Interviewer: The starting design is a nanobody against ferredoxin.

Target: MKIIHSVEKCIGCGLCASICPDFWEMEDNDNKAHLKGQKSETEEEKEIIEESCAKEAAESCPVQAIEIL

Starting design: QVQLVESGGGLVQTGDSLRLSCAASGRTSSINFMGWFRQAPGKERELVAAIFFIGDFIYYADFAKGRFTISRDNAKNMLYLRMSSLKPEDTAVYYCAALGIVTGYGTRHGKYYWGQGTQVTVSS

A model of the two together, with the target as the first chain:
């Protein structure tokens, strides 16, 4: 399964990084959340085996910037 | 449990102001986020404005900047949205929302609480 993170929709609230620090981190350059190790301005992807905390992060995002496919 | 009750919606004219209120009750100590969402017919629900208690952060959507003000009265457990310079495109059902975050061993998870919504209709 795959995480899709829309950096464009992200408002920089930090909820996903708080709920799921395994996958998300805050980036100082743009003050937005990113999948760890990534710095796209538009969209990021990560292949995962299990949803883990990613489901909670996706459900909590106030702008629905996170999908799990 | 957290209960949210909105009030203050109605029919107004272009250019009018309106203040929405949201009364929160129950166990509010674990709330990390409170905010206003709106949903117009045929459109997806969208965030209007929010107060995030972590980091002392307030967010406004682009369409709300300069026209709407979110505020909170902690003593009364009230959240407000003052809307000014209203336009027909602001017509929607407005929802108060709160997010509680709880931590278990190695797991954090969120729970949204929603009000039933209050209709705002702006005529030309």
């Amino acid at each position: 399964m795959k995480i899709i993170h829309s950096v464009e929709k992200c408002i920089g609230c930090g909820l996903c990084a708080s709920i799921c620090p395994d996958f998300w981190e805050m980036e100082d350059n743009d003050n937005k959340a990113h999948l760890k190790g990534q710095k796209s301005e538009t969209e990021e992807e990560k292949e995962i085996i299990e949803e883990s905390c990613a489901k909670e992060a996706a459900e909590s995002c106030p702008v629905q910037a996170i999908e799990i496919l | 449990q957290v209960q949210l009750v909105e009030s203050g919606g109605g029919l107004v004219q272009t250019g009018d102001s309106l203040r929405l209120s949201c009364a929160a009750s129950g166990r509010t100590s674990s709330i990390n986020f409170m905010g206003w969402f709106r949903q117009a017919p045929g459109k997806e629900r969208e965030l209007v404005a929010a107060i995030f208690f972590i980091g002392d952060f307030i967010y406004y959507a682009d369409f709300a900047k300069g026209r709407f003000t979110i505020s909170r009265d902690n003593a009364k457990n009230m959240l407000y949205l003052r809307m000014s310079s209203l336009k027909p495109e602001d017509t929607a059902v407005y929802y108060c929302a709160a997010l509680g975050i709880v931590t278990g061993y190695g797991t954090r998870h969120g729970k949204y609480y929603w009000g039933q919504g209050t209709q705002v209709t702006v005529s030309s």

How does it sit?

Designer: All structures and outcomes here are computed predictions, untested in the laboratory. Numbering is sequential along each chain, not by an antibody scheme.

The binder's CDR2 loop, through Phe52, Phe57 and Tyr59, covers the target loop around Ile11 and Cys13. CDR3 lies against the target's helical residues Leu15, Ser18, Ile19, Glu56 and Ser60. Phe33 in CDR1 and framework Phe37 meet target Pro62, while framework Leu47 touches target Val63.

Interviewer: The first round changes tyrosine 59 to phenylalanine, arginine 108 to isoleucine, glycine 110 to leucine and tyrosine 112 to phenylalanine. What happens?

Designer: Tyr59 touches target Ile11, and the others hydrogen-bond to target Ser18, Glu56 and Ser60, respectively. Together the substitutions give a large predicted loss. No reliable pose emerges, so lost hydrogen bonds are only a possible cause.

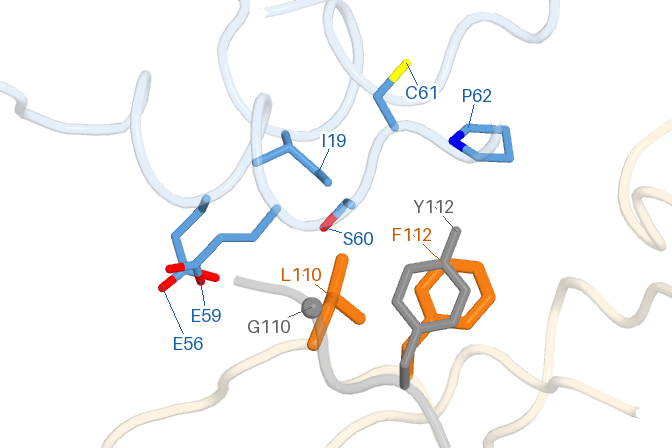
Tyrosine 112 to phenylalanine and glycine 110 to leucine, overlaid on the earlier pose near target Glu56 and Ser60, with old side chains gray, new ones orange and target residues blue. The close-ups each come from a single predicted structure, whose polar contacts are dashed; the text counts only contacts that most of the models share.

Interviewer: What about phenylalanine 57 to glycine?

Designer: The ring rests on target Cys13. Removing it makes little predicted difference. Glycine has no lasting contact, suggesting that this packing is dispensable.

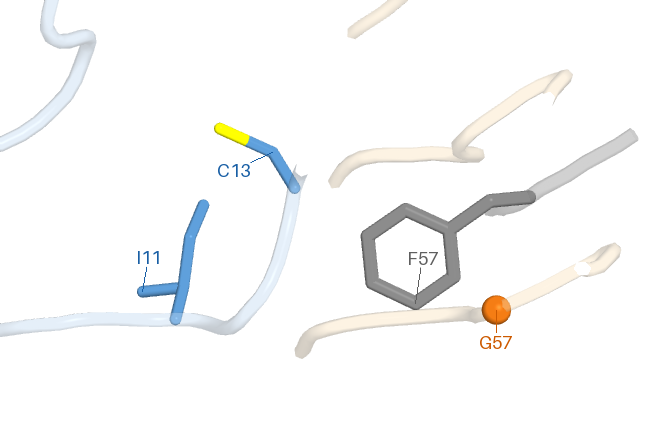
Phenylalanine 57 to glycine, beside target Ile11 and Cys13.

Interviewer: And isoleucine 101 to leucine, in CDR3?

Designer: Ile101 leans on target Ile19. The substitution is expected neither to help nor to hurt. Leucine keeps that contact, so either hydrophobic shape seems to fit.

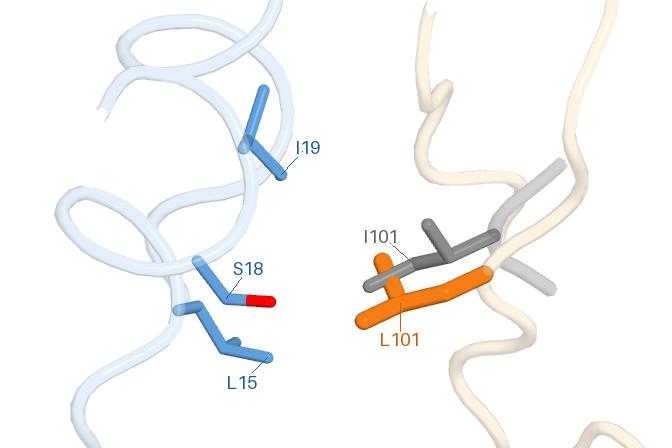
Isoleucine 101 to leucine, near target Leu15 and Ile19.

Interviewer: What does glycine 110 to arginine do?

Designer: Gly110 hydrogen-bonds through its backbone to target Glu56. The prediction stays about level. Arginine keeps that bond, forms a salt bridge with Glu56 and touches target Ile19, but binder Arg108 loses its bond to the target's Ser18 backbone, perhaps offsetting the additions.

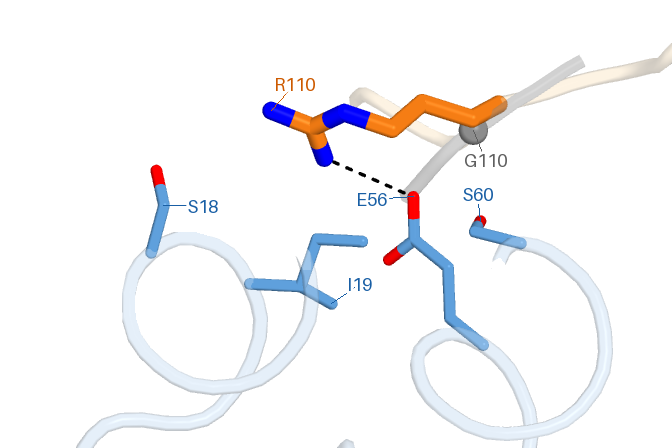
Glycine 110 to arginine, beside target Ile19 and Glu56.

Interviewer: Next come tyrosine 59 to histidine, arginine 108 to aspartate, glycine 110 to glutamate and tyrosine 112 to leucine. How do they fare?

Designer: The original residues meet target Ile11, Ser18, Ile19, Glu56 and Ser60. This set is expected to hurt, so the starting design remains the current lead. The pose is uncertain. A new acid near target Glu56 might be repelled, but no single substitution can be blamed.

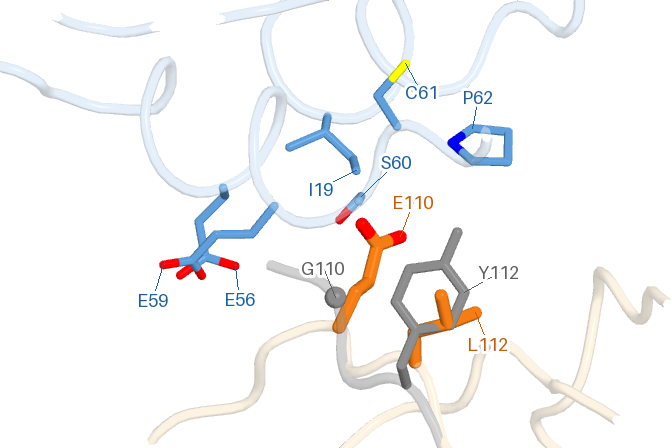
Tyrosine 112 to leucine and glycine 110 to glutamate, overlaid on the earlier pose near target Glu56 and Ser60.

Interviewer: How about glycine 55 to arginine, in CDR2?

Designer: Gly55 has no stable contact with the target. This is a predicted gain, and the variant becomes the current lead. Arginine lies against target Cys13 and Met26 and hydrogen-bonds to Asn31 and the Gly12 backbone, while binder Ile54 picks up target Leu15. The long side chain probably recruits surface that glycine cannot reach.

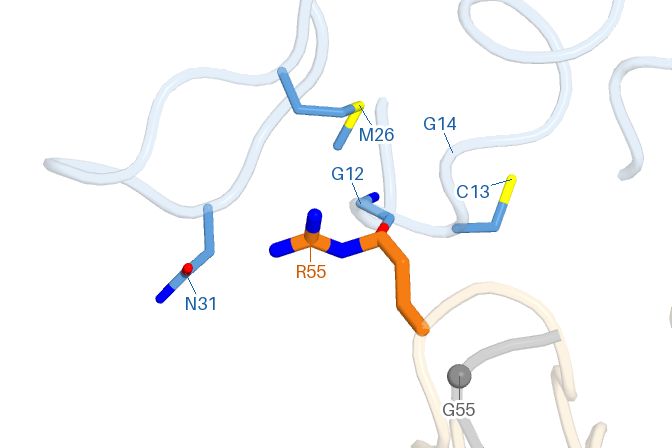
Glycine 55 to arginine, among target Gly12, Cys13, Met26 and Asn31.

Interviewer: And tyrosine 112 to phenylalanine alone?

Designer: Tyr112, in CDR3, sits against target Ser60 and hydrogen-bonds to its backbone. Dropping the hydroxyl brings a predicted loss. Phenylalanine touches target Ser60 and Pro62 but cannot make that bond, which suggests the polar anchor matters.

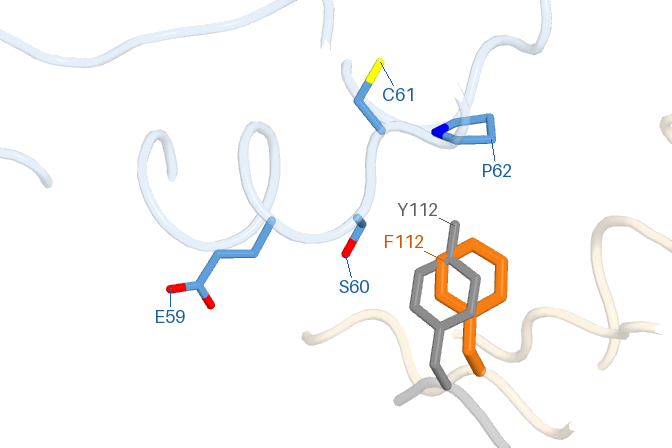
Tyrosine 112 to phenylalanine, beside target Ser60 and Pro62.

Interviewer: The next round combines phenylalanine 57 to arginine, isoleucine 101 to threonine, arginine 108 to asparagine and tyrosine 112 to asparagine. What follows?

Designer: In the current lead, Phe57 touches target Gly12 and Cys13, while the other three cover target Ser18, Ile19 and Ser60. The combination is expected to hurt. Arg57, Asn108 and Asn112 bond to the target backbone at Ile11, Ser18 and Ser60, and Thr101 still meets target Ile19. However, binder Phe52, Ile54 and Arg55 each give up a contact, which may outweigh new packing elsewhere.

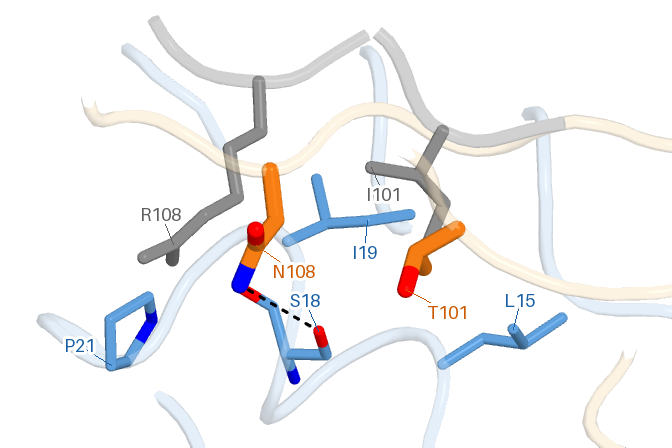
Arginine 108 to asparagine and isoleucine 101 to threonine, near target Ser18 and Ile19.

Interviewer: What about tyrosine 112 to tryptophan?

Designer: Tyrosine's packing and backbone bond at target Ser60 are again at stake. The prediction is essentially unchanged, so the current lead keeps tyrosine. Tryptophan covers target Ser60 and Pro62 and bonds to the Glu59 backbone, its ring NH plausibly standing in for the hydroxyl.

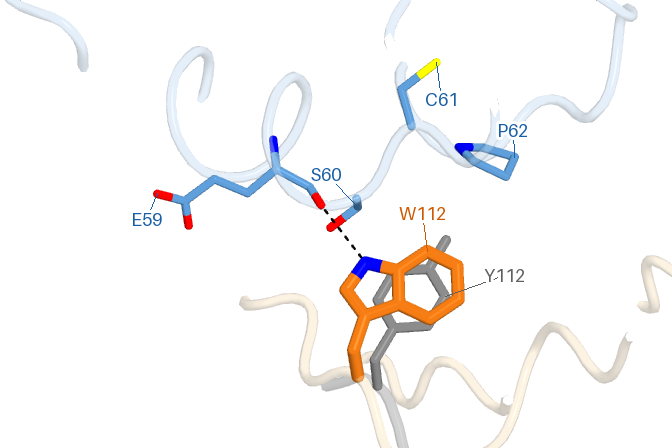
Tyrosine 112 to tryptophan, beside target Glu59, Ser60 and Pro62.

Interviewer: Suppose tyrosine 112 to tryptophan comes with asparagine 32 to aspartate, phenylalanine 57 to arginine and arginine 108 to lysine?

Designer: Asn32, in CDR1, has no steady partner. Phe57 meets target Gly12 and Cys13, Arg108 target Ser18 and Ile19, and Tyr112 target Ser60. The result is a large predicted gain, and all four carry forward.

Asp32 grazes target Leu15, Arg57 rests on target Asn31, Lys108 keeps arginine's contacts, and Trp112 again bonds to the target's Glu59 backbone. Binder Phe52 trades target Pro62 for Gly12, and Arg55 loses its bond to that glycine. These contacts do not readily explain the gain, and tryptophan alone is neutral, so credit belongs to the set.

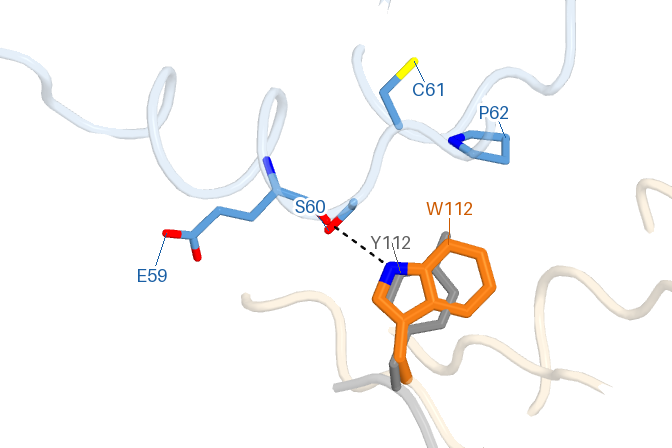
Tyrosine 112 to tryptophan in the combined variant, near target Glu59, Ser60 and Pro62.

Interviewer: How does tyrosine 59 to glutamate fare?

Designer: Tyr59 lies against target Ile11. Replacing it is expected to hurt badly. Glutamate finds no lasting contact, the pose shifts, and binder Phe33 leaves target Leu15 and Pro62 for Ile11. A charged group probably suits this hydrophobic spot poorly.

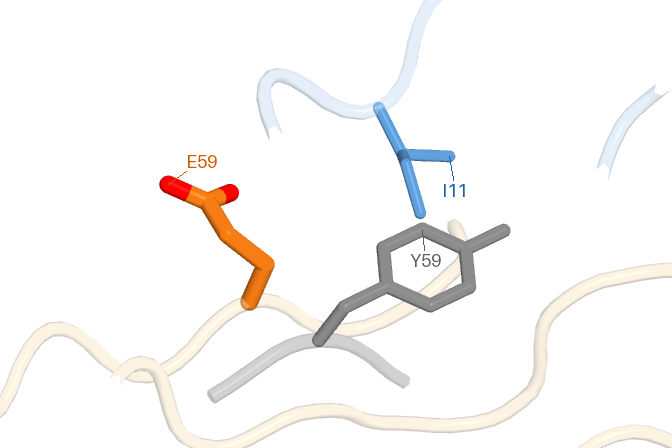
Tyrosine 59 to glutamate, beside target Ile11.

Interviewer: And phenylalanine 52 to isoleucine?

Designer: Phe52 spans target Ile11, Gly12 and Cys13. The substitution is expected to help, and it joins the current lead. Isoleucine touches only Cys13, and binder Arg55 loses target Gly14 and its bond to Asn31. A smaller side chain may fit more easily, but the contacts do not explain the gain.

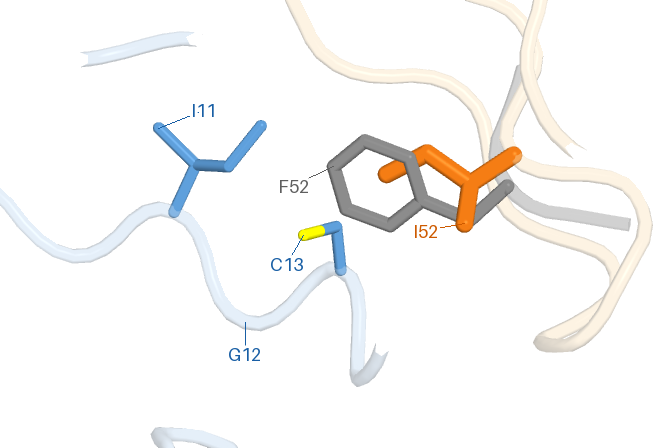
Phenylalanine 52 to isoleucine, beside target Ile11, Gly12 and Cys13.

Interviewer: What of arginine 55 to lysine?

Designer: Arg55 now rests on target Cys13 and Met26. There is a predicted loss. Lysine holds no steady contact, and binder Phe33 slips off target Cys13. Positive charge alone seems insufficient, and arginine's flat guanidinium group may pack better here.

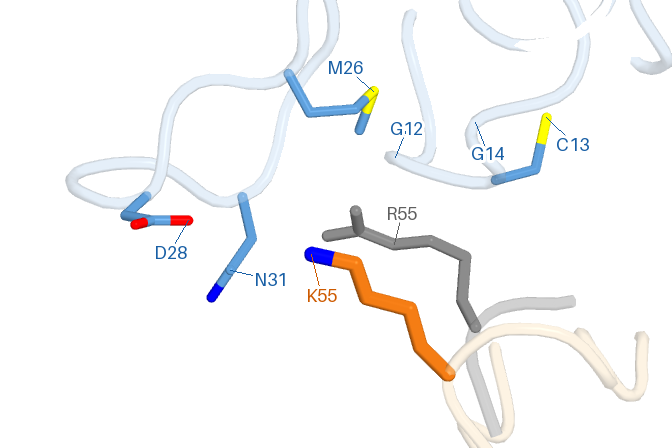
Arginine 55 to lysine, near target Cys13, Met26 and Asn31.

Interviewer: And tyrosine 59 to leucine?

Designer: Tyr59 still touches target Ile11. A large predicted loss follows, even though leucine keeps that contact and adds target Cys13, which binder Phe33 loses. The contacts hardly account for so big a drop. Taken with glutamate, it suggests that tyrosine's particular shape or hydroxyl matters beyond hydrophobicity.

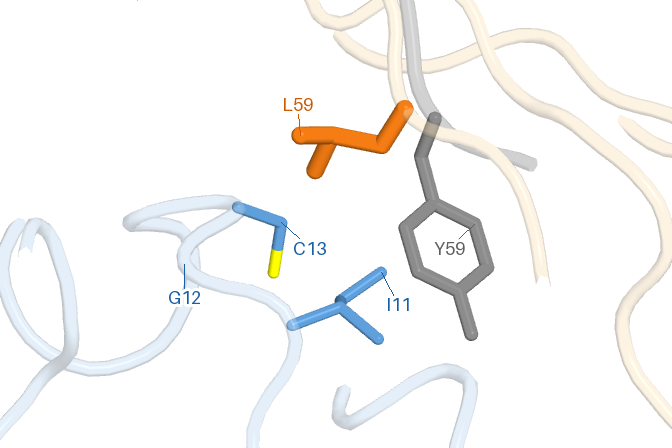
Tyrosine 59 to leucine, beside target Ile11 and Cys13.

Interviewer: What happens with leucine 99 to lysine, in CDR3?

Designer: Leu99 nestles against target Leu15 and Ser60. This is expected to hurt greatly. Lysine still touches Leu15 and hydrogen-bonds to Ser60, but binder Ile101 and Lys108 lose target Ile19, and binder Ile54 loses target Leu15. The charge probably disturbs a hydrophobic patch.

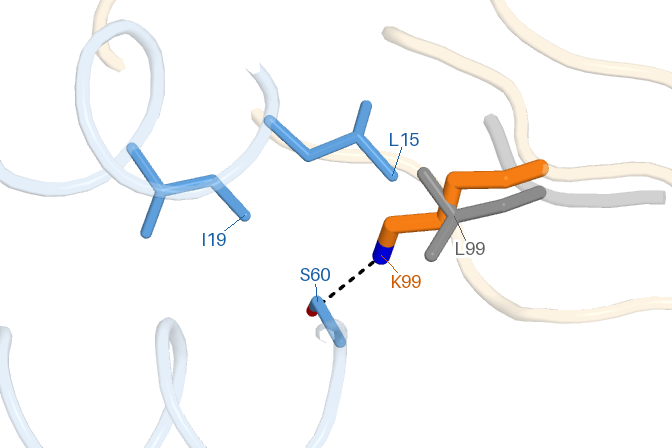
Leucine 99 to lysine, among target Leu15, Ile19 and Ser60.

Interviewer: How about isoleucine 52 to phenylalanine, arginine 55 to asparagine, leucine 99 to tyrosine and lysine 108 to isoleucine together?

Designer: Ile52 touches target Cys13, Arg55 target Cys13 and Met26, Leu99 target Leu15 and Ser60, and Lys108 target Ile19. The round yields a predicted loss. Phe52 regains its earlier contacts, and Tyr99 and Ile108 both meet target Ile19. But Asn55 only brushes target Gly12, and binder His109 lets go of target Glu56. Undoing the favorable substitutions at 52 and 55 may contribute, though neither is isolated here.

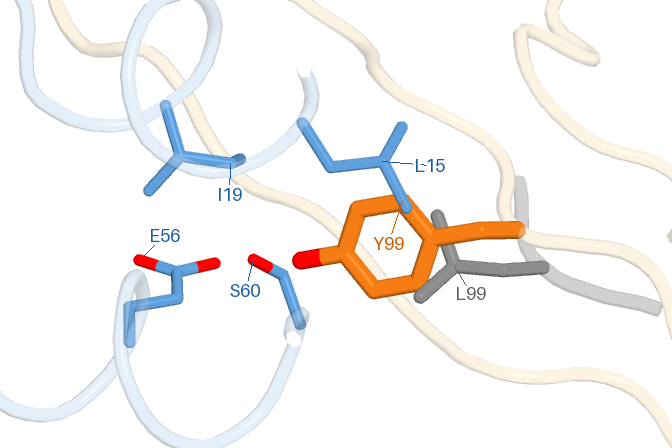
Leucine 99 to tyrosine, among target Leu15, Ile19 and Ser60.

Interviewer: Which design comes out best overall?

Designer: The one carrying Asp32, Ile52, Arg55, Arg57, Lys108 and Trp112. It shows a large predicted gain over the start, with a confidently modelled interface.

Final design: QVQLVESGGGLVQTGDSLRLSCAASGRTSSIDFMGWFRQAPGKERELVAAIIFIRDRIYYADFAKGRFTISRDNAKNMLYLRMSSLKPEDTAVYYCAALGIVTGYGTKHGKWYWGQGTQVTVSS

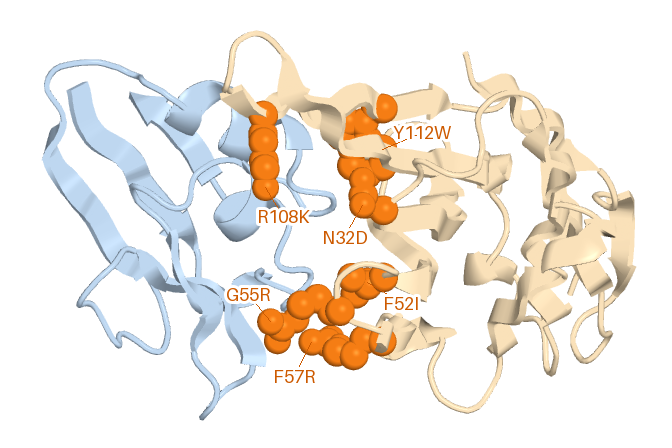
The whole final complex, with the target pale blue, the binder pale orange and side chains that differ from the start as orange spheres.

Interviewer: So what does this target want from a binder?

Designer: The predictions favor hydrophobic cover with a few polar anchors. Binder Phe33, Phe37 and Leu47 cover target Pro62 and Val63, and binder His109 bonds to target Glu56, though none of these is varied. Around target Ile11, Cys13 and Met26, the favored binder residues are tyrosine at 59, isoleucine at 52 and arginine at 55. Over target Leu15 and Ile19, they are leucine at 99 and either isoleucine or leucine at 101. Position 112 does best with an aromatic ring that can hydrogen-bond to the target backbone. Asp32, Arg57 and Lys108 are supported only as a group with Trp112.

The predictions argue against glutamate or leucine at 59, lysine at 55 or 99, and phenylalanine at 112. They also caution against adding contacts for their own sake, since a side chain that touches more of the target does not always fare better.